Scientist: The surface our minibinder covers on the DUF4085 family protein from Anoxybacillus spans helices, strands and loops, mixing aromatic and charged side chains.

The target sequence is: MVKYYTFELWGDQSPEAEKQWLRNDKAYYERVKFLKKRISDEAYKILVEKGFHDYTLNEFKVIQEGYDFRKWKIKVEMVVTNEIETWKIKVENVKKIFINHNGTSDDTGFDDWGYEELLDVDESTLSFEILFASGSTILLHFPNNNIFVKQIK

The 88-residue starting binder is: GAEAEAERLQSEVIDAQQQLRSGSSGDRPALTRAKDDAMDELLAVLREAGVPDDDVRSFKQFSYRQGFLDEASVEAWRRRARELLAAR

In silico complex, binder last:
């Protein structure tokens, strides 16, 4: 569940929610700064400083590959785009995948990518969580240095 | 000064975003480019005026909270820029 950029705060235009949003945003950046060395400089720049607000998630793939007897690795690949840019996000050695899709609306799917959160689970494990405009979320857990981004358009 | 420049750039972002939300035109890449460029320039104006980097990043995330489809949303966004410049 997203911790700082929540669906209820995003949709609440009251002055009280605005102030809480600003406090949560400050708290997130104070926390995420300590994760800078646990991913590449490029991944930090794109996932924390840039973000993908109003992009569309075009592809979400879960790939399971064997590498030894009864040993499997799970990778997740995402392709996100807006009118002018397309990016690929690749997460390797995924330890947890949780998709909470609440949509019953006709043909809106997840809707637009709203906000993303990169957080620590422990010293060796990170979480990346996406909040969509539909209120749906995608949560991934993965080891340090196992999330990559690349602009493909 | 910085306040007037920020207001002008905010107007450019709002105008582009409102056109994108209206569902009109086949010129959506150009509008997206104009919006993104105006936003980047706006953040640079704040930074050059002395707004701390953490507050500029916070302002960017606050910008995304706003849809610019009503007067309250636009005023909240414009007010936040003025607050940051006044506090610098």
């Amino acid at each position: 569940m997203v911790k700082y950029y929540t669906f209820e705060l995003w949709g609440d235009q009251s002055p009280e929610a605005e102030k809480q949003w600003l406090r949560n945003d400050k708290a997130y950046y104070e926390r995420v700064k300590f994760l800078k060395k646990r991913i590449s400089d490029e991944a930090y720049k794109i996932l924390v400083e840039k973000g993908f607000h109003d992009y569309t998630l075009n592809e979400f793939k879960v790939i399971q590959e064997g590498y030894d007897f009864r040993k499997w690795k799970i990778k997740v690949e995402m392709v996100v785009t807006n009118e002018i840019e397309t990016w690929k996000i690749k997460v390797e050695n995924v330890k947890k995948i949780f998709i909470n899709h609440n949509g019953t609306s006709d043909d809106t799917g997840f809707d637009d990518w709203g906000y993303e959160e990169l957080l620590d689970v422990d010293e060796s494990t990170l979480s990346f969580e996406i909040l969509f405009a539909s209120g749906s979320t995608i949560l991934l857990h993965f080891p340090n240095n196992n999330i990559f981004v690349k602009q493909i358009k | 000064g910085a306040e007037a420049e920020a207001e002008r750039l905010q107007s450019e972002v709002i105008d582009a975003q409102q056109q994108l939300r209206s569902g009109s035109s086949g010129d959506r890449p150009a509008l997206t480019r104009a919006k993104d460029d105006a936003m980047d320039e706006l953040l640079a104006v704040l930074r050059e005026a002395g707004v701390p980097d953490d507050d500029v990043r916070s302002f960017k995330q606050f910008s995304y909270r706003q849809g610019f489809l009503d007067e309250a949303s636009v005023e909240a966004w414009r007010r936040r820029a003025r607050e940051l410049l006044a506090a610098r």

Colleague: Every structure and binding effect here is predicted, not measured. Each mutant is built on the current lead and compared with it. Mutated positions are the binder's, and the residues they touch are the target's.

Scientist: Take Q to M at position 17, K to P at 35 and R to G at 65. Q17 and K35 graze target D54. R65, in helix 3, rests against W21 and hydrogen-bonds to Y115 and the L9 and D12 backbones. Does the binder become less sticky?

Colleague: Yes, far less in the prediction, with no reliable bound arrangement. Lost arginine contacts or destabilized helices could be responsible.

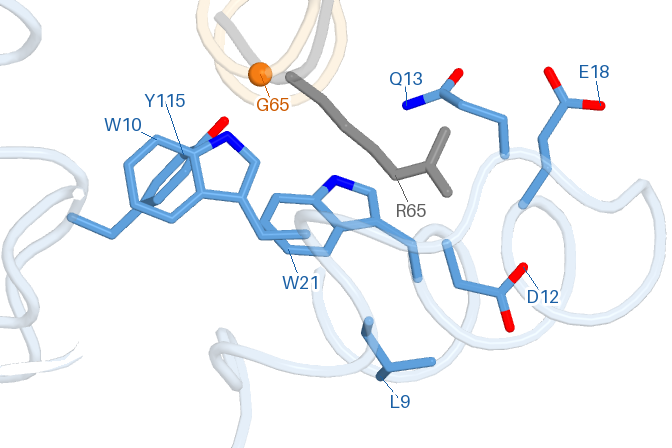
R to G at 65, overlaid on the earlier pose near L9, D12 and W21, with the old side chain gray, the new orange and target residues blue. In every panel, a dashed line is a polar contact in that particular model; the description keeps to bonds found in a majority of the models.

Scientist: Next come T to I at position 32, Y to H at 64 and R to P at 65. T32 touches E83 and I84; Y64 lies against H53 and Y115. Is this a gain-of-binding mutant?

Colleague: No, predicted binding falls steeply, and no clear placement emerges. Proline may distort helix 3 besides removing the arginine.

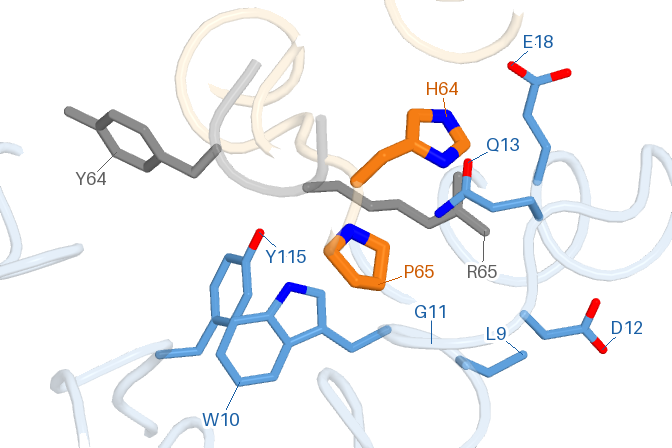
R to P at 65 and Y to H at 64, overlaid on the earlier pose near target L9, D12 and Y115.

Scientist: Is S to T at position 58 beneficial? This helix 3 serine hydrogen-bonds to D25.

Colleague: No, it is predicted to be detrimental, leaving the complex uncertain. Threonine's extra methyl may hinder that bond.

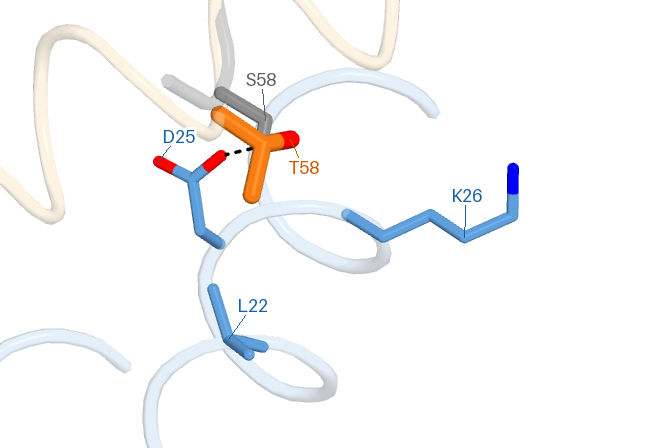
S to T at 58, beside target L22, D25 and K26.

Scientist: Does R to L at position 65 alone, replacing the side chain that reaches L9, D12 and W21, reduce stickiness?

Colleague: Yes, modelled binding drops sharply, without a dependable pose. Leucine cannot donate hydrogen bonds to the target's backbone as arginine's tip does, which probably matters.

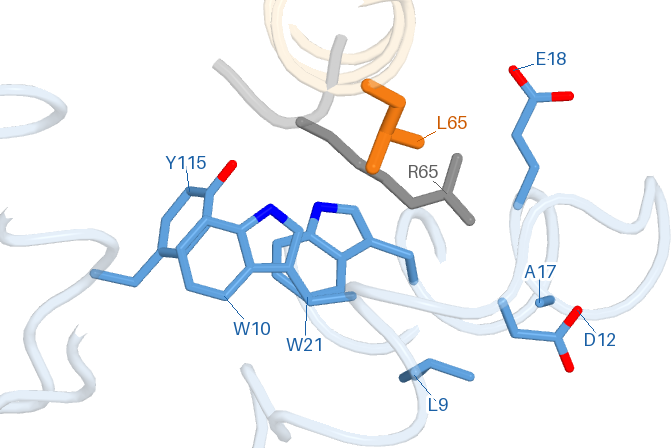
R to L at 65, near target L9, D12 and W21.

Scientist: R21, in helix 1, forms a salt bridge with target D54. Does R to K at position 21 gain binding?

Colleague: No, it is predicted to be neutral, so the starting design remains the current lead. Lysine pairs with target D54 and D112, suggesting either positive side chain serves.

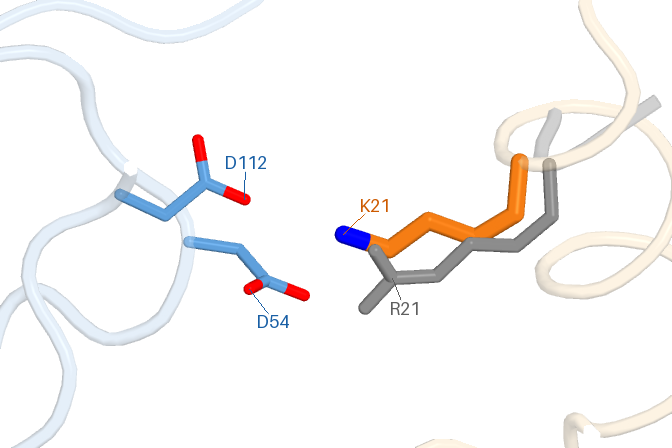
R to K at 21, with target D54 and D112.

Scientist: Q61, in helix 3, touches Y29, and its backbone bonds to Y115. Is Q to Y at position 61 beneficial?

Colleague: Yes, predicted binding improves, making this the current lead. Tyrosine nestles against Y5 and Y115 and hydrogen-bonds to E116, so a ring with a polar tip seems to suit this patch. Binder R57 also gains contacts with Y5 and Y28, and binder D54 with Y29.

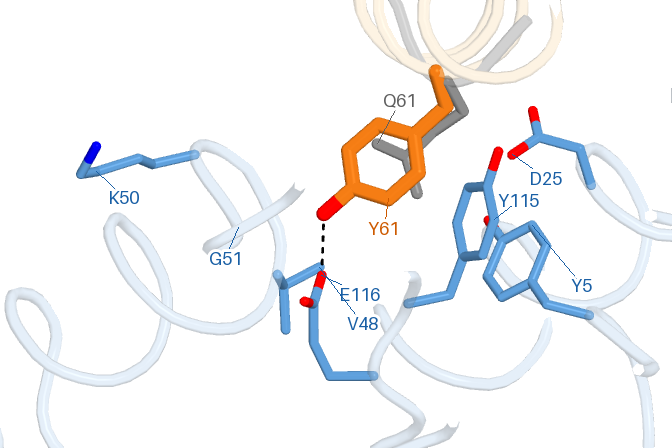
Q to Y at 61, among target Y5, Y115 and E116.

Scientist: Now take T to I at position 32, D to N at 36 and Y to W at 64. T32 meets E83 and I84, D36 sits near E85, and Y64 meets H53 and Y115. Is the binder less sticky?

Colleague: No, it is predicted to be stickier, and all three mutations join the current lead. I32 and W64 keep those partners, N36 brushes N82 and I84, and binder R65 adds W10. Larger nonpolar surfaces and reduced charge repulsion could both help, but their contributions cannot be separated.

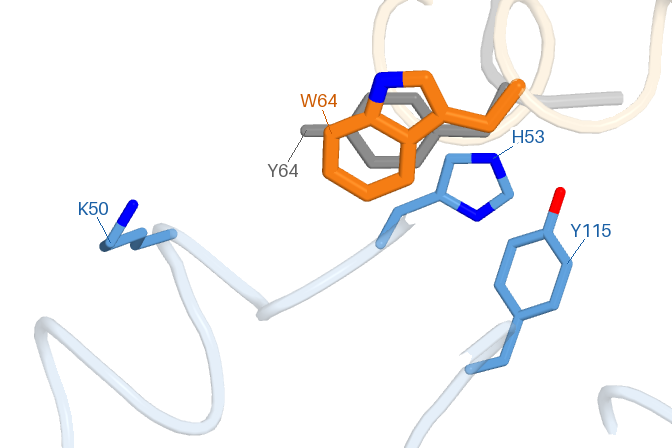
Y to W at 64, beside target K50, H53 and Y115.

Scientist: Consider R to E at position 57, Y to F at 61 and R to L at 79. R57 pairs with D25, Y61 bonds to E116, and R79, in helix 4, pairs with E18. Does this gain binding?

Colleague: No, the computed loss is large, with no trustworthy complex. Removing two positive charges and a hydroxyl probably suits these acidic partners poorly.

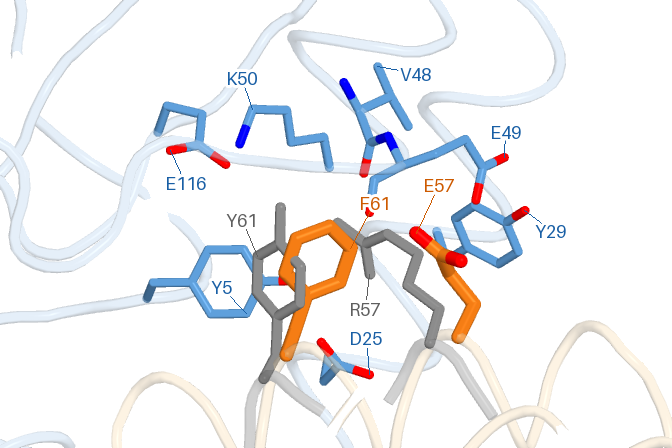
Y to F at 61 and R to E at 57, overlaid on the earlier pose near target Y5, D25 and E116.

Scientist: What about V to I at position 51, Y to E at 61 and W to H at 64? Loop residue V51 has no stable partner, while both rings touch Y115. Is that beneficial?

Colleague: No, it is predicted to be strongly detrimental. H64 keeps its packing and I51 stays unengaged, but E61 trades the tyrosine's contacts for D25, plausibly an unfavorable meeting of acids.

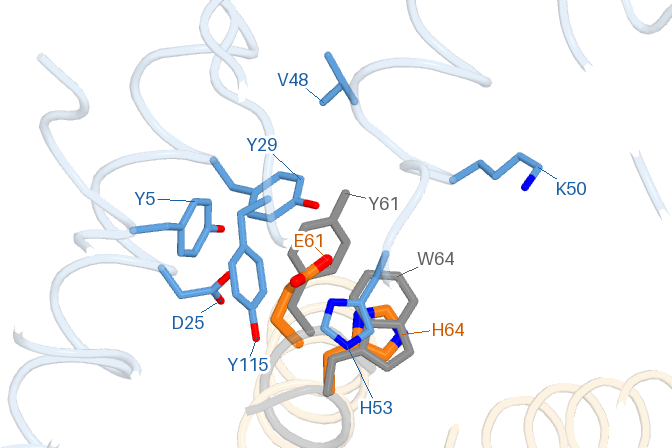
Y to E at 61 and W to H at 64, near target D25, H53 and Y115.

Scientist: Take Q to F at position 17, R to L at 28 and S to G at 58. Q17 skims target D54, R28 pairs with E83, and S58 bonds to D25. Does stickiness fall?

Colleague: Yes, greatly, as modelled. F17 has no lasting contact, L28 touches E83 without a salt bridge, and G58 hardly reaches D25. Losing two polar links may explain it.

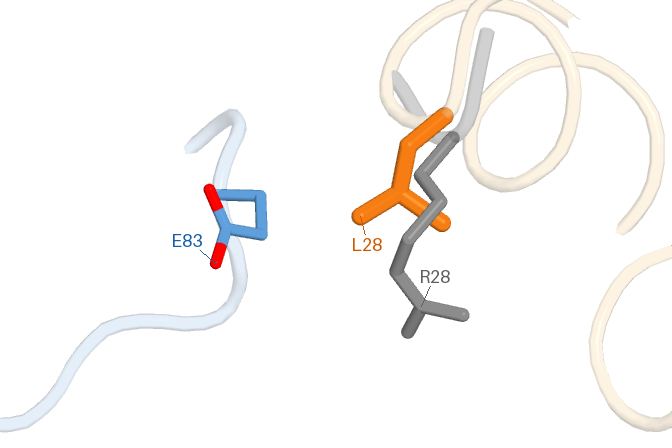
R to L at 28, beside target E83.

Scientist: Next are R to M at position 33, F to K at 62 and R to N at 65. R33 touches I84, F62 covers E18 and L22, and R65 reaches L9 and D12. Is binding gained?

Colleague: No, predicted binding is far weaker and the placement unresolved. Asparagine is probably too short to replace arginine, and lysine a poor match for L22.

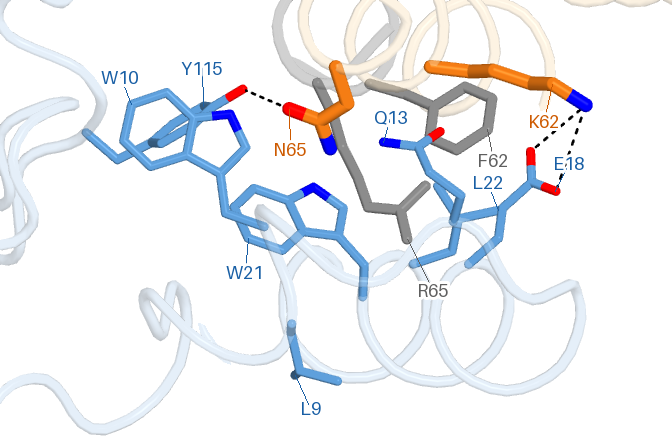
R to N at 65 and F to K at 62, near target W10, W21 and L22.

Scientist: Are Q to R at position 17, R to T at 28 and R to F at 79 beneficial together? The originals meet target D54, E83 and E18, respectively.

Colleague: No, they are computed to be very detrimental. None of the replacements holds a contact. Binder Q66 picks up E18, apparently too little to offset two lost salt bridges.

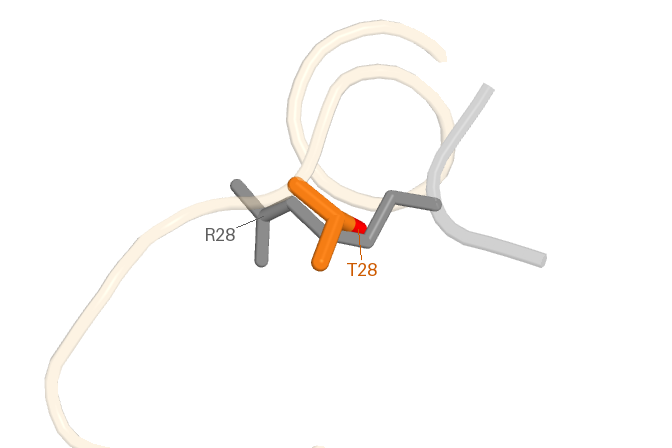
R to T at 28, with the old binder overlaid on the new pose.

Scientist: On the current lead, where S58 still bonds to D25, does S to T at position 58 lessen stickiness?

Colleague: Yes, predicted binding weakens. Threonine leans on D25 and K26 without the hydrogen bond, and binder D55 gains a salt bridge to K26. The serine's bond seems more valuable.

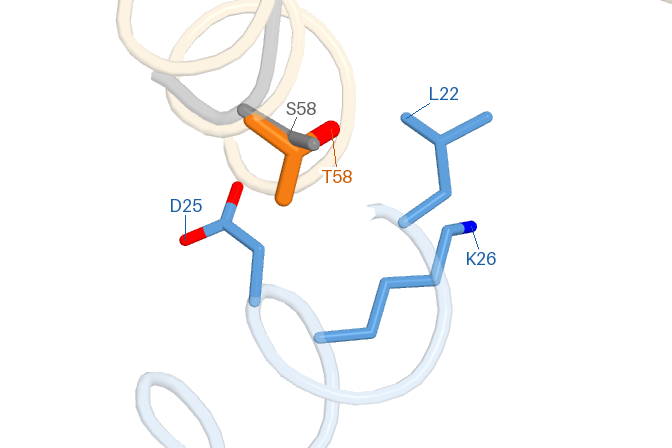
S to T at 58, with target L22, D25 and K26.

Scientist: Consider R to K at positions 28 and 79, with P to K at 29. The arginines pair with E83 and E18, and P29 grazes I84. Is this a gain?

Colleague: No, it is a predicted loss. K28 keeps its bridge and K29 brushes E83 and I84, but K79 loses E18, while binder I32 and R33 shed contacts. Charge alone appears insufficient.

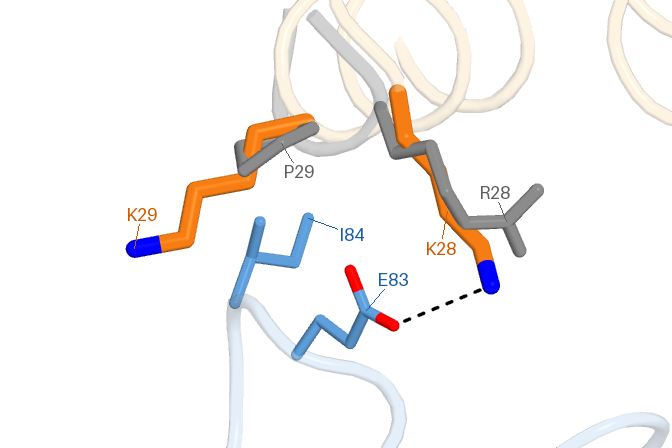
R to K at 28 and P to K at 29, beside target E83 and I84.

Scientist: What of R to I at position 57, Y to N at 61 and F to N at 62? Their partners include D25, Y115 and L22, respectively. Does engagement benefit?

Colleague: No, modelled engagement suffers badly, with no convincing fit. Stripping two rings and a salt bridge from helix 3 is the likely cause.

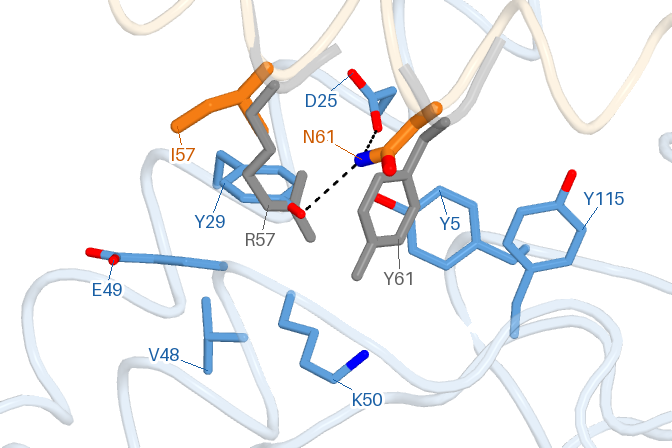
Y to N at 61 and R to I at 57, near target Y5, D25 and Y115.

Scientist: W64 lies against H53 and Y115. Does W to R at position 64 make the binder less sticky?

Colleague: Yes, much less, by prediction. Arginine keeps both partners and bonds to H53 and the K50 backbone, but binder R57, Y61 and R65 each lose a contact. A broad ring may seat the helix better.

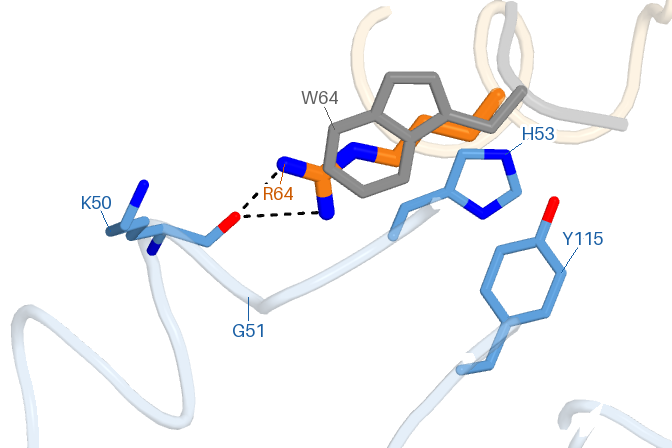
W to R at 64, beside target K50, H53 and Y115.

Scientist: Take I to N at position 32, S to K at 58 and W to S at 64, whose partners include I84, D25 and H53, respectively. Does this mutant gain binding?

Colleague: No, expected binding falls heavily, and its position is uncertain. Reduced nonpolar packing and the missing serine bond could both contribute.

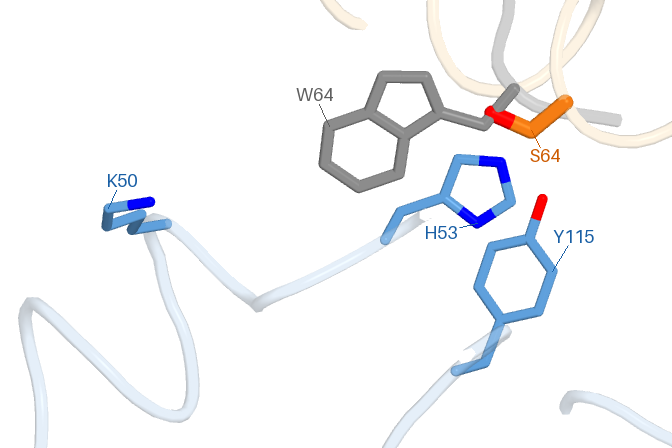
W to S at 64, near target K50, H53 and Y115.

Scientist: W77, in helix 4, has no persistent target contact. Is W to F at position 77 beneficial?

Colleague: Yes, it is predicted to be, and it becomes the current lead. F77 also stays off the target, and binder R57 loses Y28, so the contacts don't explain the gain.

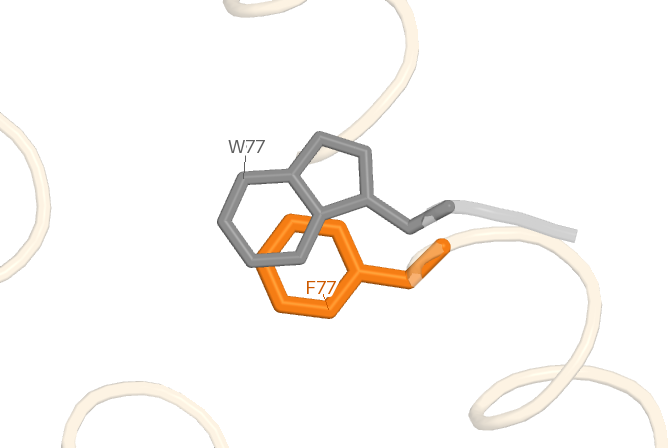
W to F at 77, with no target residue close enough to show.

Scientist: Which design is best overall?

Colleague: That one, predicted to bind far better than the start. It carries I32, N36, Y61, W64 and F77: GAEAEAERLQSEVIDAQQQLRSGSSGDRPALIRAKNDAMDELLAVLREAGVPDDDVRSFKYFSWRQGFLDEASVEAFRRRARELLAAR

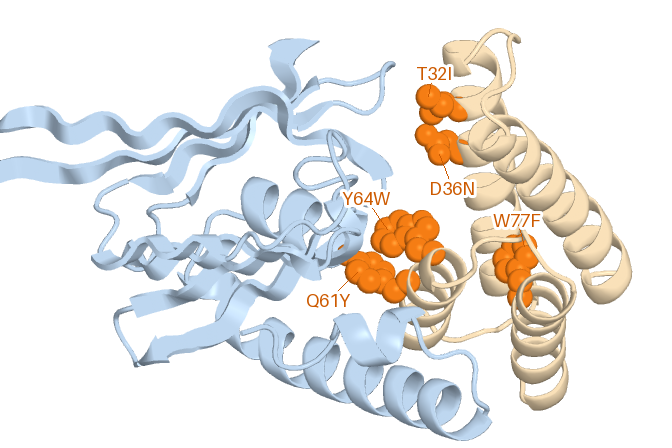
The final complex, with the target pale blue, the binder pale orange and changed side chains as orange spheres.

Scientist: What does this target want from a binder?

Colleague: The predictions favor an interface centered on binder helix 3: tyrosine at 61 against Y5, Y115 and E116, a large aromatic at 64 against H53 and Y115, arginine at 65 reaching the target's backbone, and serine at 58 bonding to D25. Evidence from combined mutations also supports phenylalanine at 62, isoleucine at 32, a neutral residue at 36, and arginines at 28, 57 and 79 facing target acids. The predictions argue against shortening R65, putting threonine at 58, swapping the interface rings for charged or small polar residues, or setting acids against the target's own.